The target is a heavy-metal-associated domain-containing protein from Chryseolibacter's namesake genus as given in its annotation, Chryseosolibacter.

Target sequence: MQTLKQTYLVEGMTCAGCERTVQKVIANIEGVASSRVDLASATVFVEYDPSKVNIENIRAAVNKVGYKFVGERPSGGQREGSDEAV

Starting antibody Fv, with VH and VL each numbered sequentially: VH: EVQLVESGGGVVQPGRSLRLSCAASGFTFSDYAMHWVRQAPGKGPEWVAVIRANTEIKHSADSVKGRFTISRDNSFNTLYLQMNSLGPEDTAVYYCARNQGDGGYPGAGGAIHFWGQGTLVTVSS VL: QSVLTQPPSVSGAPGQRVTISCTGSSSNSLALFDVHWYQQLPGRAPKLLIFDNDERPSGVPDRFSGSKSGTSASLAITGLQTEDEAYYYCQSLDDTDYDSVFGGGTKVTVL

Modelled complex:
């Protein structure tokens, strides 16, 4: 079974503790293979098994610890976080 | 200077309700997530609930879920805790507390930074 | 409710170093989330002492330090002073529901 690799925009991550928390709560979801936050671009890269995990599971985990899960970010190009969604 | 002043505690019978209030001053109240934390006599603190600056984002401990409701009024710089169906296990000093910021709650990028002096709730027949 | 494990007491003479451990369980493993530490003087509210494992808020002396490794965290007090006699609590997140959980507390006694 193939994993899905997606990059999501997450607002409200302003510190290293924020990065660690978001990365860990996503990695704690059963079916997530890896999770990596990029604080500078306000994104998280997630590799997961779509038969066990969906985007709403990831959204719920991020929102539960107090950050805003925005959604899928377009691949490639320059940092989109300079647009600073509110 | 940051000040948090709790009120509304007292002695109540089991099954009754209380509403706690916390008056905040010395900071921009609407910029911070706020907590209630309680401490039973002779015990360590127990986190009760958190509410973000966005008042629709809130969470409470399983031990109080469905019975306690955290809320806030940013125009009056006041935090509230509505406590229903009180039992003896709810006897504690209740602290109003300010999160380190509005991002992250509990244990995330914001620790529970400033605490009030507490108000005592005693549930006893 | 889950409680993080701390020794019930530690003691030291003035000027000595004491350490306080904080360990998790299977349901609130400290490996995943940051640990914060609080000092509570008798009759007072808790005060934040260390946040995010090892960060000190403004006004906390550098003789207080924190660390975390694996499923265990530690608070160290060097140059122990009589005013350090207090209860100390660790705090983190529950792995299951992400509720905040505190340790049972450690009384530091200055001999």
């Amino acid at each position: 079974m193939q994993t899905l690799k997606q990059t999501y925009l997450v607002e409200g991550m302003t510190c290293a503790g924020c990065e660690r928390t978001v990365q860990k709560v996503i990695a704690n979801i059963e079916g997530v293979a890896s999770s990596r936050v990029d604080l500078a671009s306000a994104t998280v890269f997630v590799e997961y098994d779509p038969s066990k995990v969906n985007i709403e599971n990831i959204r719920a985990a991020v929102n539960k610890v107090g950050y805003k899960f925005v959604g899928e970010r377009p691949s490639g190009g320059q940092r989109e976080g300079s647009d600073e969604a509110v | 200077e940051v000040q948090l002043v709790e009120s509304g505690g007292g002695v109540v019978q089991p099954g009754r309700s209380l509403r706690l209030s916390c008056a905040a001053s010395g900071f921009t109240f609407s910029d911070y997530a706020m907590h209630w934390v309680r401490q039973a006599p002779g015990k360590g603190p127990e986190w009760v609930a958190v509410i973000r600056a966005n008042t629709e984002i809130k969470h409470s401990a399983d031990s109080v879920k469905g019975r306690f409701t955290i809320s806030r009024d940013n125009s009056f710089n006041t935090l509230y805790l509505q406590m229903n169906s009180l039992g003896p296990e709810d006897t504690a000093v209740y602290y109003c507390a300010r999160n380190q910021g509005d991002g992250g709650y509990p244990g995330a990028g914001g620790a529970i930074h400033f605490w009030g002096q507490g108000t005592l709730v005693t549930v006893s027949s | 409710q889950s409680v993080l494990t701390q020794p019930p007491s530690v003691s030291g003479a003035p000027g000595q170093r004491v350490t306080i451990s904080c360990t998790g369980s299977s349901s609130n493993s400290l490996a995943l989330f940051d640990v914060h530490w609080y000092q509570q003087l008798p009759g007072r509210a808790p005060k934040l002492l260390i946040f995010d494992n090892d960060e000190r808020p403004s006004g906390v002396p550098d003789r207080f330090s924190g660390s975390k490794s694996g499923t265990s965290a530690s608070l160290a007090i060097t140059g122990l002073q009589t005013e350090d006699e207090a209860y100390y609590y660790c705090q983190s997140l529950d792995d299951t529901d992400y509720d905040s959980v505190f340790g049972g507390g450690t009384k530091v006694t200055v001999l």

Every structure here is computed, and every gain or loss in binding is a prediction rather than a measurement.

What does VH G107D, in CDR-H3, do to the starting design? Predicted affinity rises, and the variant becomes the running best. The glycine only grazed target T21 and the aspartate only grazes target G66, so direct contact explains little. The gain may come from the loop settling differently: VH A108 now rests against target Y67, and VH G109 forms a backbone hydrogen bond with target V65.

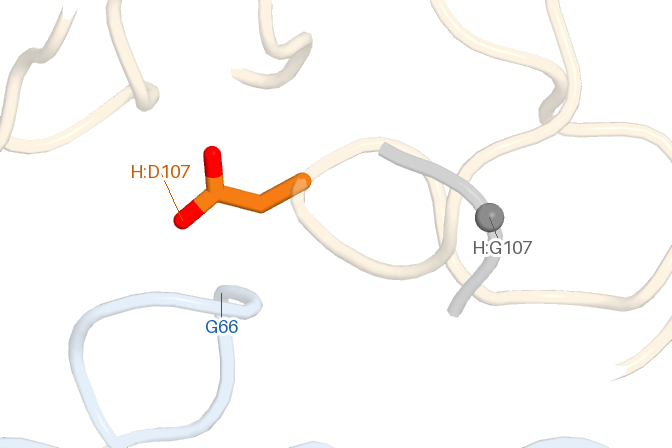
VH G107D near target G66, with the old binder laid onto the new pose, the old side chain in gray, the new one in orange and target residues in blue. These views use one predicted model apiece and draw its polar contacts as dashes; the text follows the consensus of the predictions, so the two can differ.

How does VH R52F + VH P106S + VL D97N compare? Predicted affinity goes up, and all three mutations are carried forward. In CDR-H2, phenylalanine gives up the arginine's hydrogen bond to the backbone of target K64 but still lies against V65 and G66, a plausible home for a flat, nonpolar ring. VL 97 also loses its bond to target K64, and VH 106 has no lasting contact either way. The pose shifts, bringing VH I57 onto target Y67 and K68 and letting VH D107 hydrogen bond to target T21. No single mutation can take the credit.

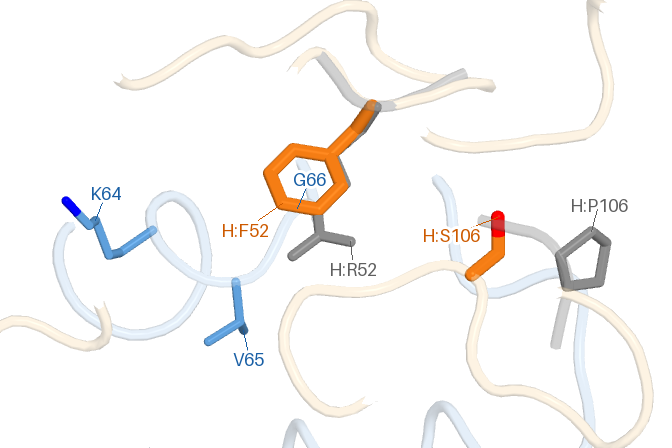
VH R52F + P106S with target K64, V65 and G66, the old binder laid onto the new pose.

What happens when VH F52G removes that ring? Predicted affinity falls. Glycine has no side chain to cover target V65 and G66. New salt bridges, from VL D34 to target K24 and VL D52 to target R20, apparently cannot make up for it.

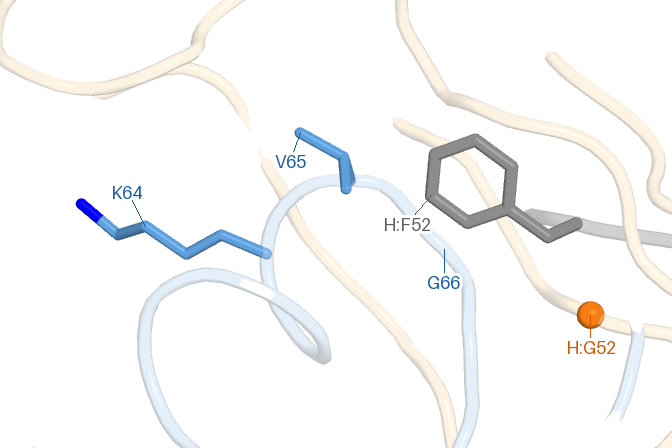
VH F52G with target K64, V65 and G66.

What about VL Y98D, in CDR-L3? The result is a steep fall in predicted affinity. The tyrosine lay across target V25, A61, K64 and V65 and hydrogen bonded to N28. The variant has no reliable modelled pose, but a short, charged side chain is probably a poor match for this largely nonpolar helical surface.

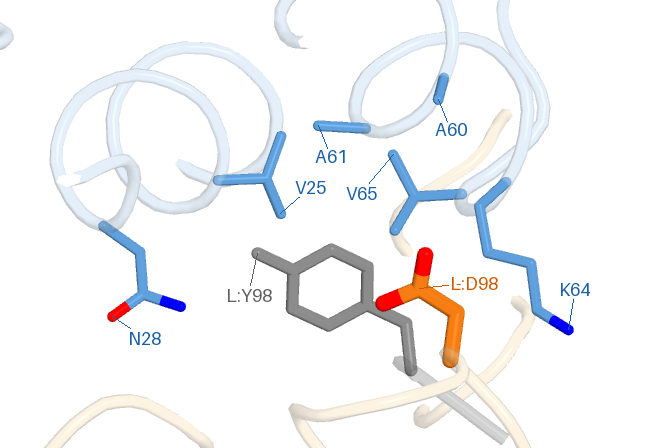
VL Y98D laid onto the earlier pose, with target V25, N28, A61, K64 and V65.

How does VH F52N fare? Predicted affinity drops sharply. Asparagine hydrogen bonds to the backbone of target G66, but the ring's packing is gone, and VH I57 leaves target Y67. One polar bond seems a poor trade for that coverage.

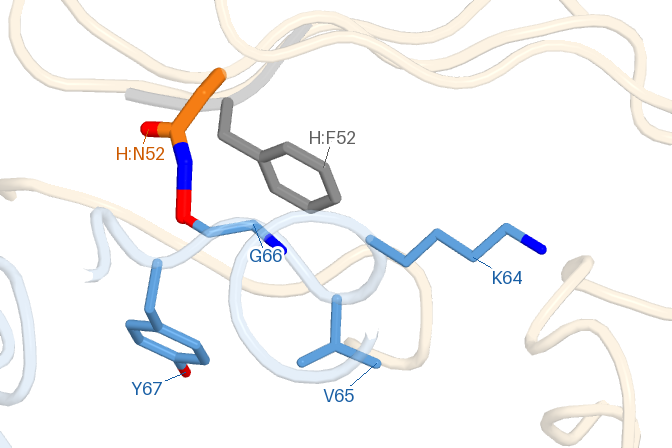
VH F52N with target K64, V65, G66 and Y67.

What comes of VH G104S + VH Y105F + VL Y98Q? Together they lower predicted affinity. The two new CDR-H3 residues only skim the target around T14. The glutamine keeps target V25 and V65 but loses A61, K64 and the bond to N28. That smaller footprint is a likely cause, though the three effects cannot be separated.

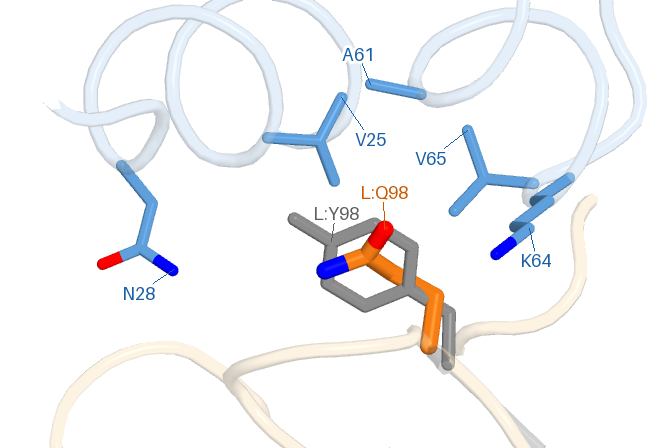
VL Y98Q with target V25, N28, A61, K64 and V65.

Does VH S106A make a difference? Predicted affinity is essentially unchanged, and the running best keeps its serine. Neither residue holds a steady contact with the target, which suggests the hydroxyl contributes little here.

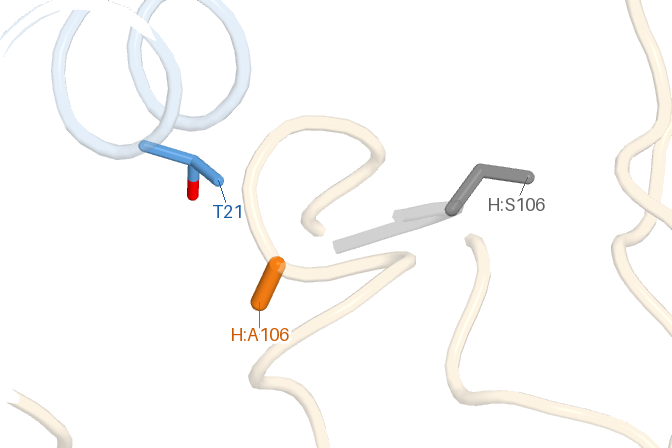
VH S106A near target T21, the old binder laid onto the new pose.

What is the effect of VL F33E, in CDR-L1? Predicted affinity declines. The phenylalanine sat against target V25, while the glutamate merely brushes K24, forming no salt bridge despite their opposite charges. The pose also moves, and VH D107 loses its hydrogen bonds to target T21 and Y67. The ring may help hold the whole Fv in position.

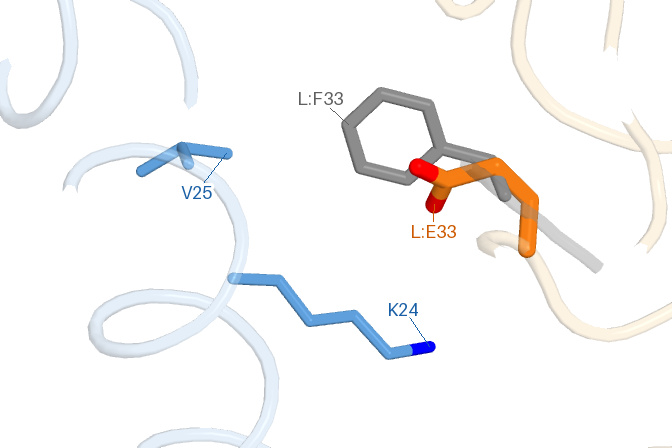
VL F33E with target K24 and V25.

And VH E56D, in CDR-H2? Predicted affinity rises, making this the new running best. The mutation keeps the negative charge and shortens the side chain by one carbon. Neither version is in steady contact with the target, so the contacts do not explain the gain.

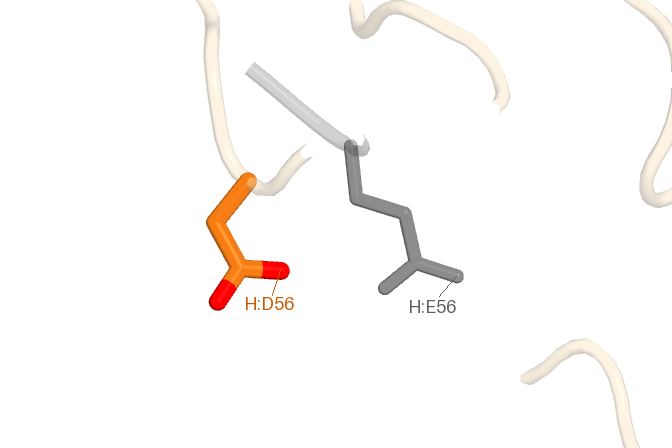
VH E56D, with no target residue close enough to draw.

Where does VH F52S lead? To a large fall in predicted affinity. The small, polar serine lets go of target V65 and G66, and as the pose shifts, VH I57 comes off target Y67 and K68. VH D56 picks up a salt bridge with target K68, seemingly too little to compensate.

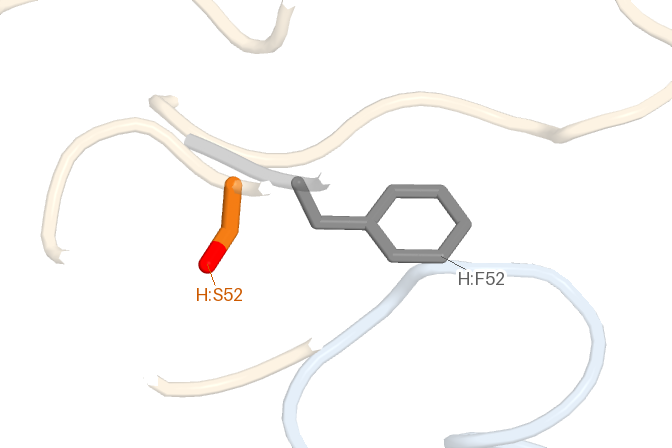
VH F52S, the old binder laid onto the new pose, with no target residue close enough to draw.

What does VH N54G + VH I112M bring? Predicted affinity climbs, and both mutations join the running best. Neither position, in CDR-H2 and CDR-H3 respectively, steadily touches the target before or after. Elsewhere, the backbone of VH S106 gains a hydrogen bond to target T21 and VH D107 settles against target G17 and R20, while VL F33 leaves target V25. An indirect effect on loop shape is plausible, but it cannot be assigned to either mutation.

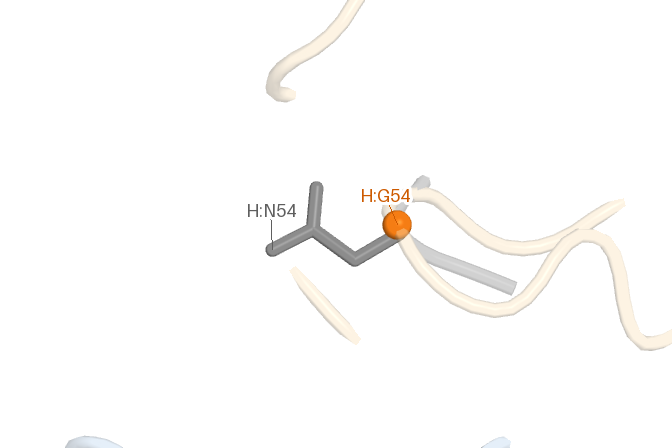
VH N54G, with no target residue close enough to draw.

How does the design respond to VH F52A? Predicted affinity plunges. Alanine is nonpolar, but its methyl group hardly reaches target G66. The pose shifts, costing VH I57 its contact with target Y67 and VH H59 its bond to the backbone of target N63. The ring appears to support its neighbors' contacts too, although the contacts do not show why glycine cost less in an earlier design.

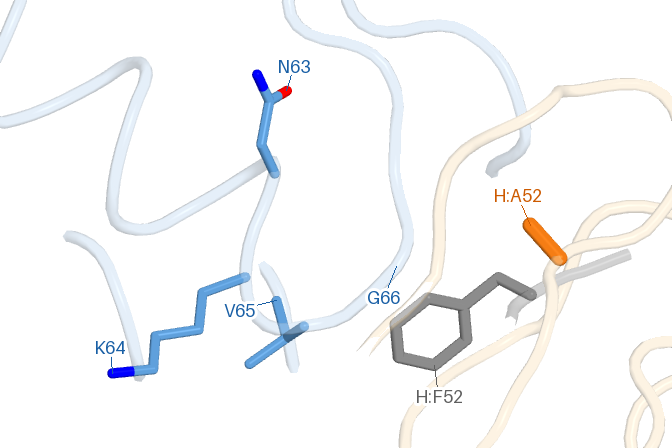
VH F52A with target N63, K64, V65 and G66.

What does VL Y98P do? It lowers predicted affinity. Proline still touches target K64 and V65, but misses V25 and A61 and has no hydroxyl to offer N28. Like glutamine, it covers only part of the tyrosine's patch, which suggests that reach matters here.

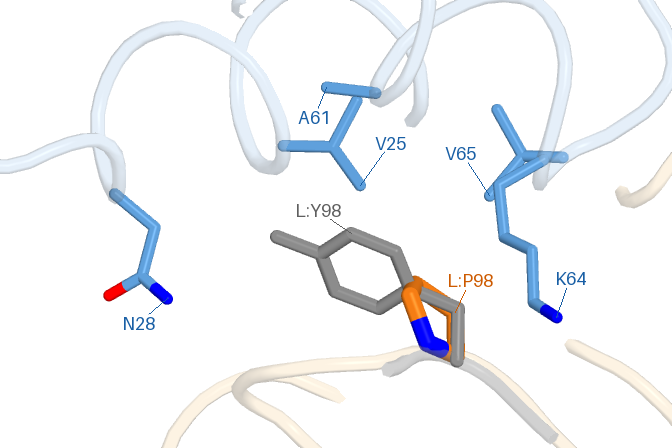
VL Y98P with target V25, N28, A61, K64 and V65.

What follows from VH Y105T + VH D107Q + VL F33N? Predicted affinity falls a long way. In the running best, VH Y105 lies on target V65 and uses its backbone to bond with T21, V65 and Y67. VH D107 forms a salt bridge with target R20, and VL F33 leans on target K24. The variant removes two rings and that charge at once, and its pose is too uncertain to say which loss matters most.

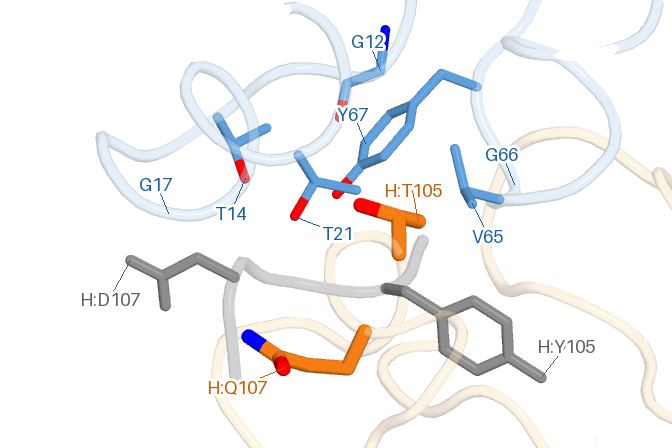
VH Y105T + D107Q laid onto the earlier pose, with target T14, G17, T21, V65 and Y67.

How about VH Y105H + VH S106H + VH D107I? Predicted affinity goes down. The histidines find contacts of their own, VH H105 with target T14 and VH H106 with target Y67, but the isoleucine finds no stable partner. The salt bridge to target R20 and this stretch's backbone bonds to G17, T21, V65 and Y67 disappear. Losing that network probably outweighs the new contacts.

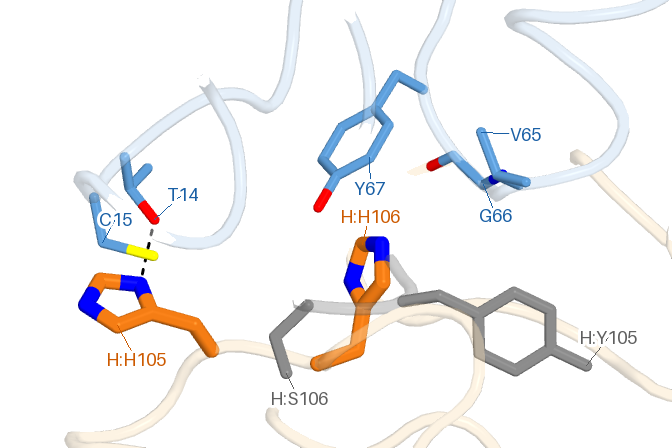
VH Y105H + S106H with target T14, V65 and Y67, the old binder laid onto the new pose.

What is the outcome of VH F52M + VH G104N + VH S106D? A sharp drop in predicted affinity. Methionine keeps target G66 but loses V65. VH 104 and 106 give up their backbone bonds to target Y67 and T21, and only graze the region from T14 to C18. With the pose shifted and both loops altered, either loop could be responsible.

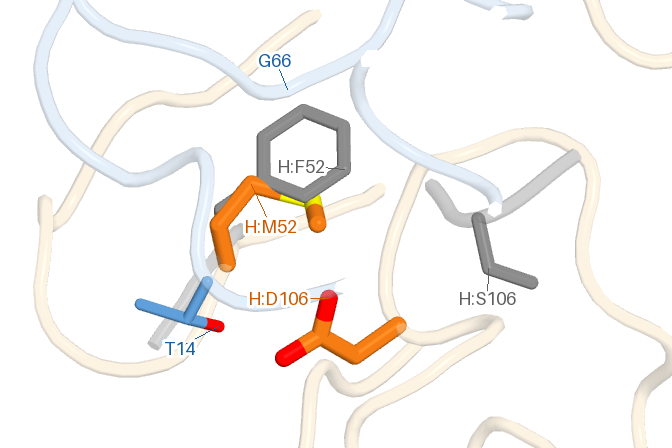
VH F52M + S106D with target T14 and G66, the old binder laid onto the new pose.

What happens with VL L32D, in CDR-L1? Predicted affinity falls steeply. Aspartate retains the backbone bond to target K24 and adds a hydrogen bond to N28, but loses the leucine's packing against both. VL D95 and VL Y98 also lose their own bonds to target N28. Although these target residues are polar, the carbon portions of their side chains seem better served by a nonpolar neighbor.

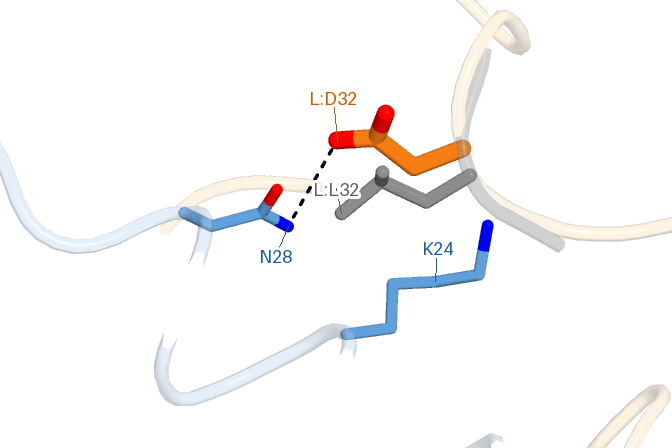
VL L32D with target K24 and N28.

And what of VH F52L? Here predicted affinity drops substantially. Leucine touches target K64 and G66 but misses V65, and the pose shifts, taking VH I57 off target Y67 and K68. Being bulky and hydrophobic is apparently not enough, and the ring's flat shape may matter as well.

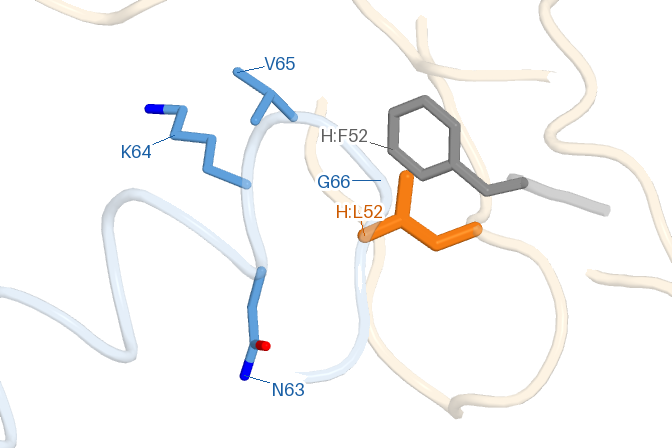
VH F52L with target N63, K64, V65 and G66.

The best design overall carries VH R52F + N54G + E56D + P106S + G107D + I112M and VL D97N. Its predicted affinity is far above the starting design's, and its modelled interface is moderately confident.

Final sequence: VH: EVQLVESGGGVVQPGRSLRLSCAASGFTFSDYAMHWVRQAPGKGPEWVAVIFAGTDIKHSADSVKGRFTISRDNSFNTLYLQMNSLGPEDTAVYYCARNQGDGGYSDAGGAMHFWGQGTLVTVSS VL: QSVLTQPPSVSGAPGQRVTISCTGSSSNSLALFDVHWYQQLPGRAPKLLIFDNDERPSGVPDRFSGSKSGTSASLAITGLQTEDEAYYYCQSLDDTNYDSVFGGGTKVTVL

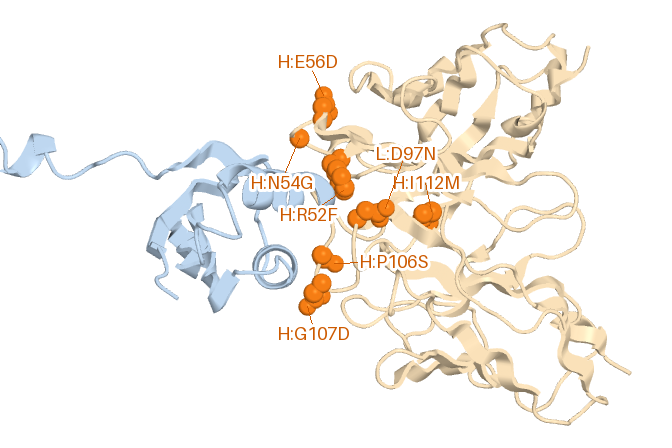
The final complex, with the target in pale blue, the binder in pale orange and side chains that differ from the start as orange spheres.

So what does this target want? The predictions favor aromatic cover on both sides of target V65: phenylalanine at VH 52, over V65 and G66, and tyrosine at VL 98, spanning V25, A61, K64 and V65 while bonding to N28. Every replacement tried for either ring fares worse. They also favor nonpolar side chains against the target's K24 helix, with leucine at VL 32 and phenylalanine at VL 33.

In CDR-H3, the favored arrangement has the backbone of VH 104 to 107 bonding to target G17, T21, V65 and Y67, with aspartate at VH 107 meeting target R20. Tyrosine at VH 105 is part of that arrangement, though it is never tested alone, and VH 106 tolerates serine or alanine. VH I57, VH H59 and VL D99 complete the modelled grip on target N63, K64, Y67 and K68. Positions outside the contact surface, such as VH 56, can still improve predicted affinity.

The predictions argue against shrinking the two central rings, changing several contacting CDR-H3 residues at once, or placing acids at VL 32, 33 or 98 just because target lysines are nearby. In these variants, a new hydrogen bond or salt bridge repeatedly fails to pay for lost packing.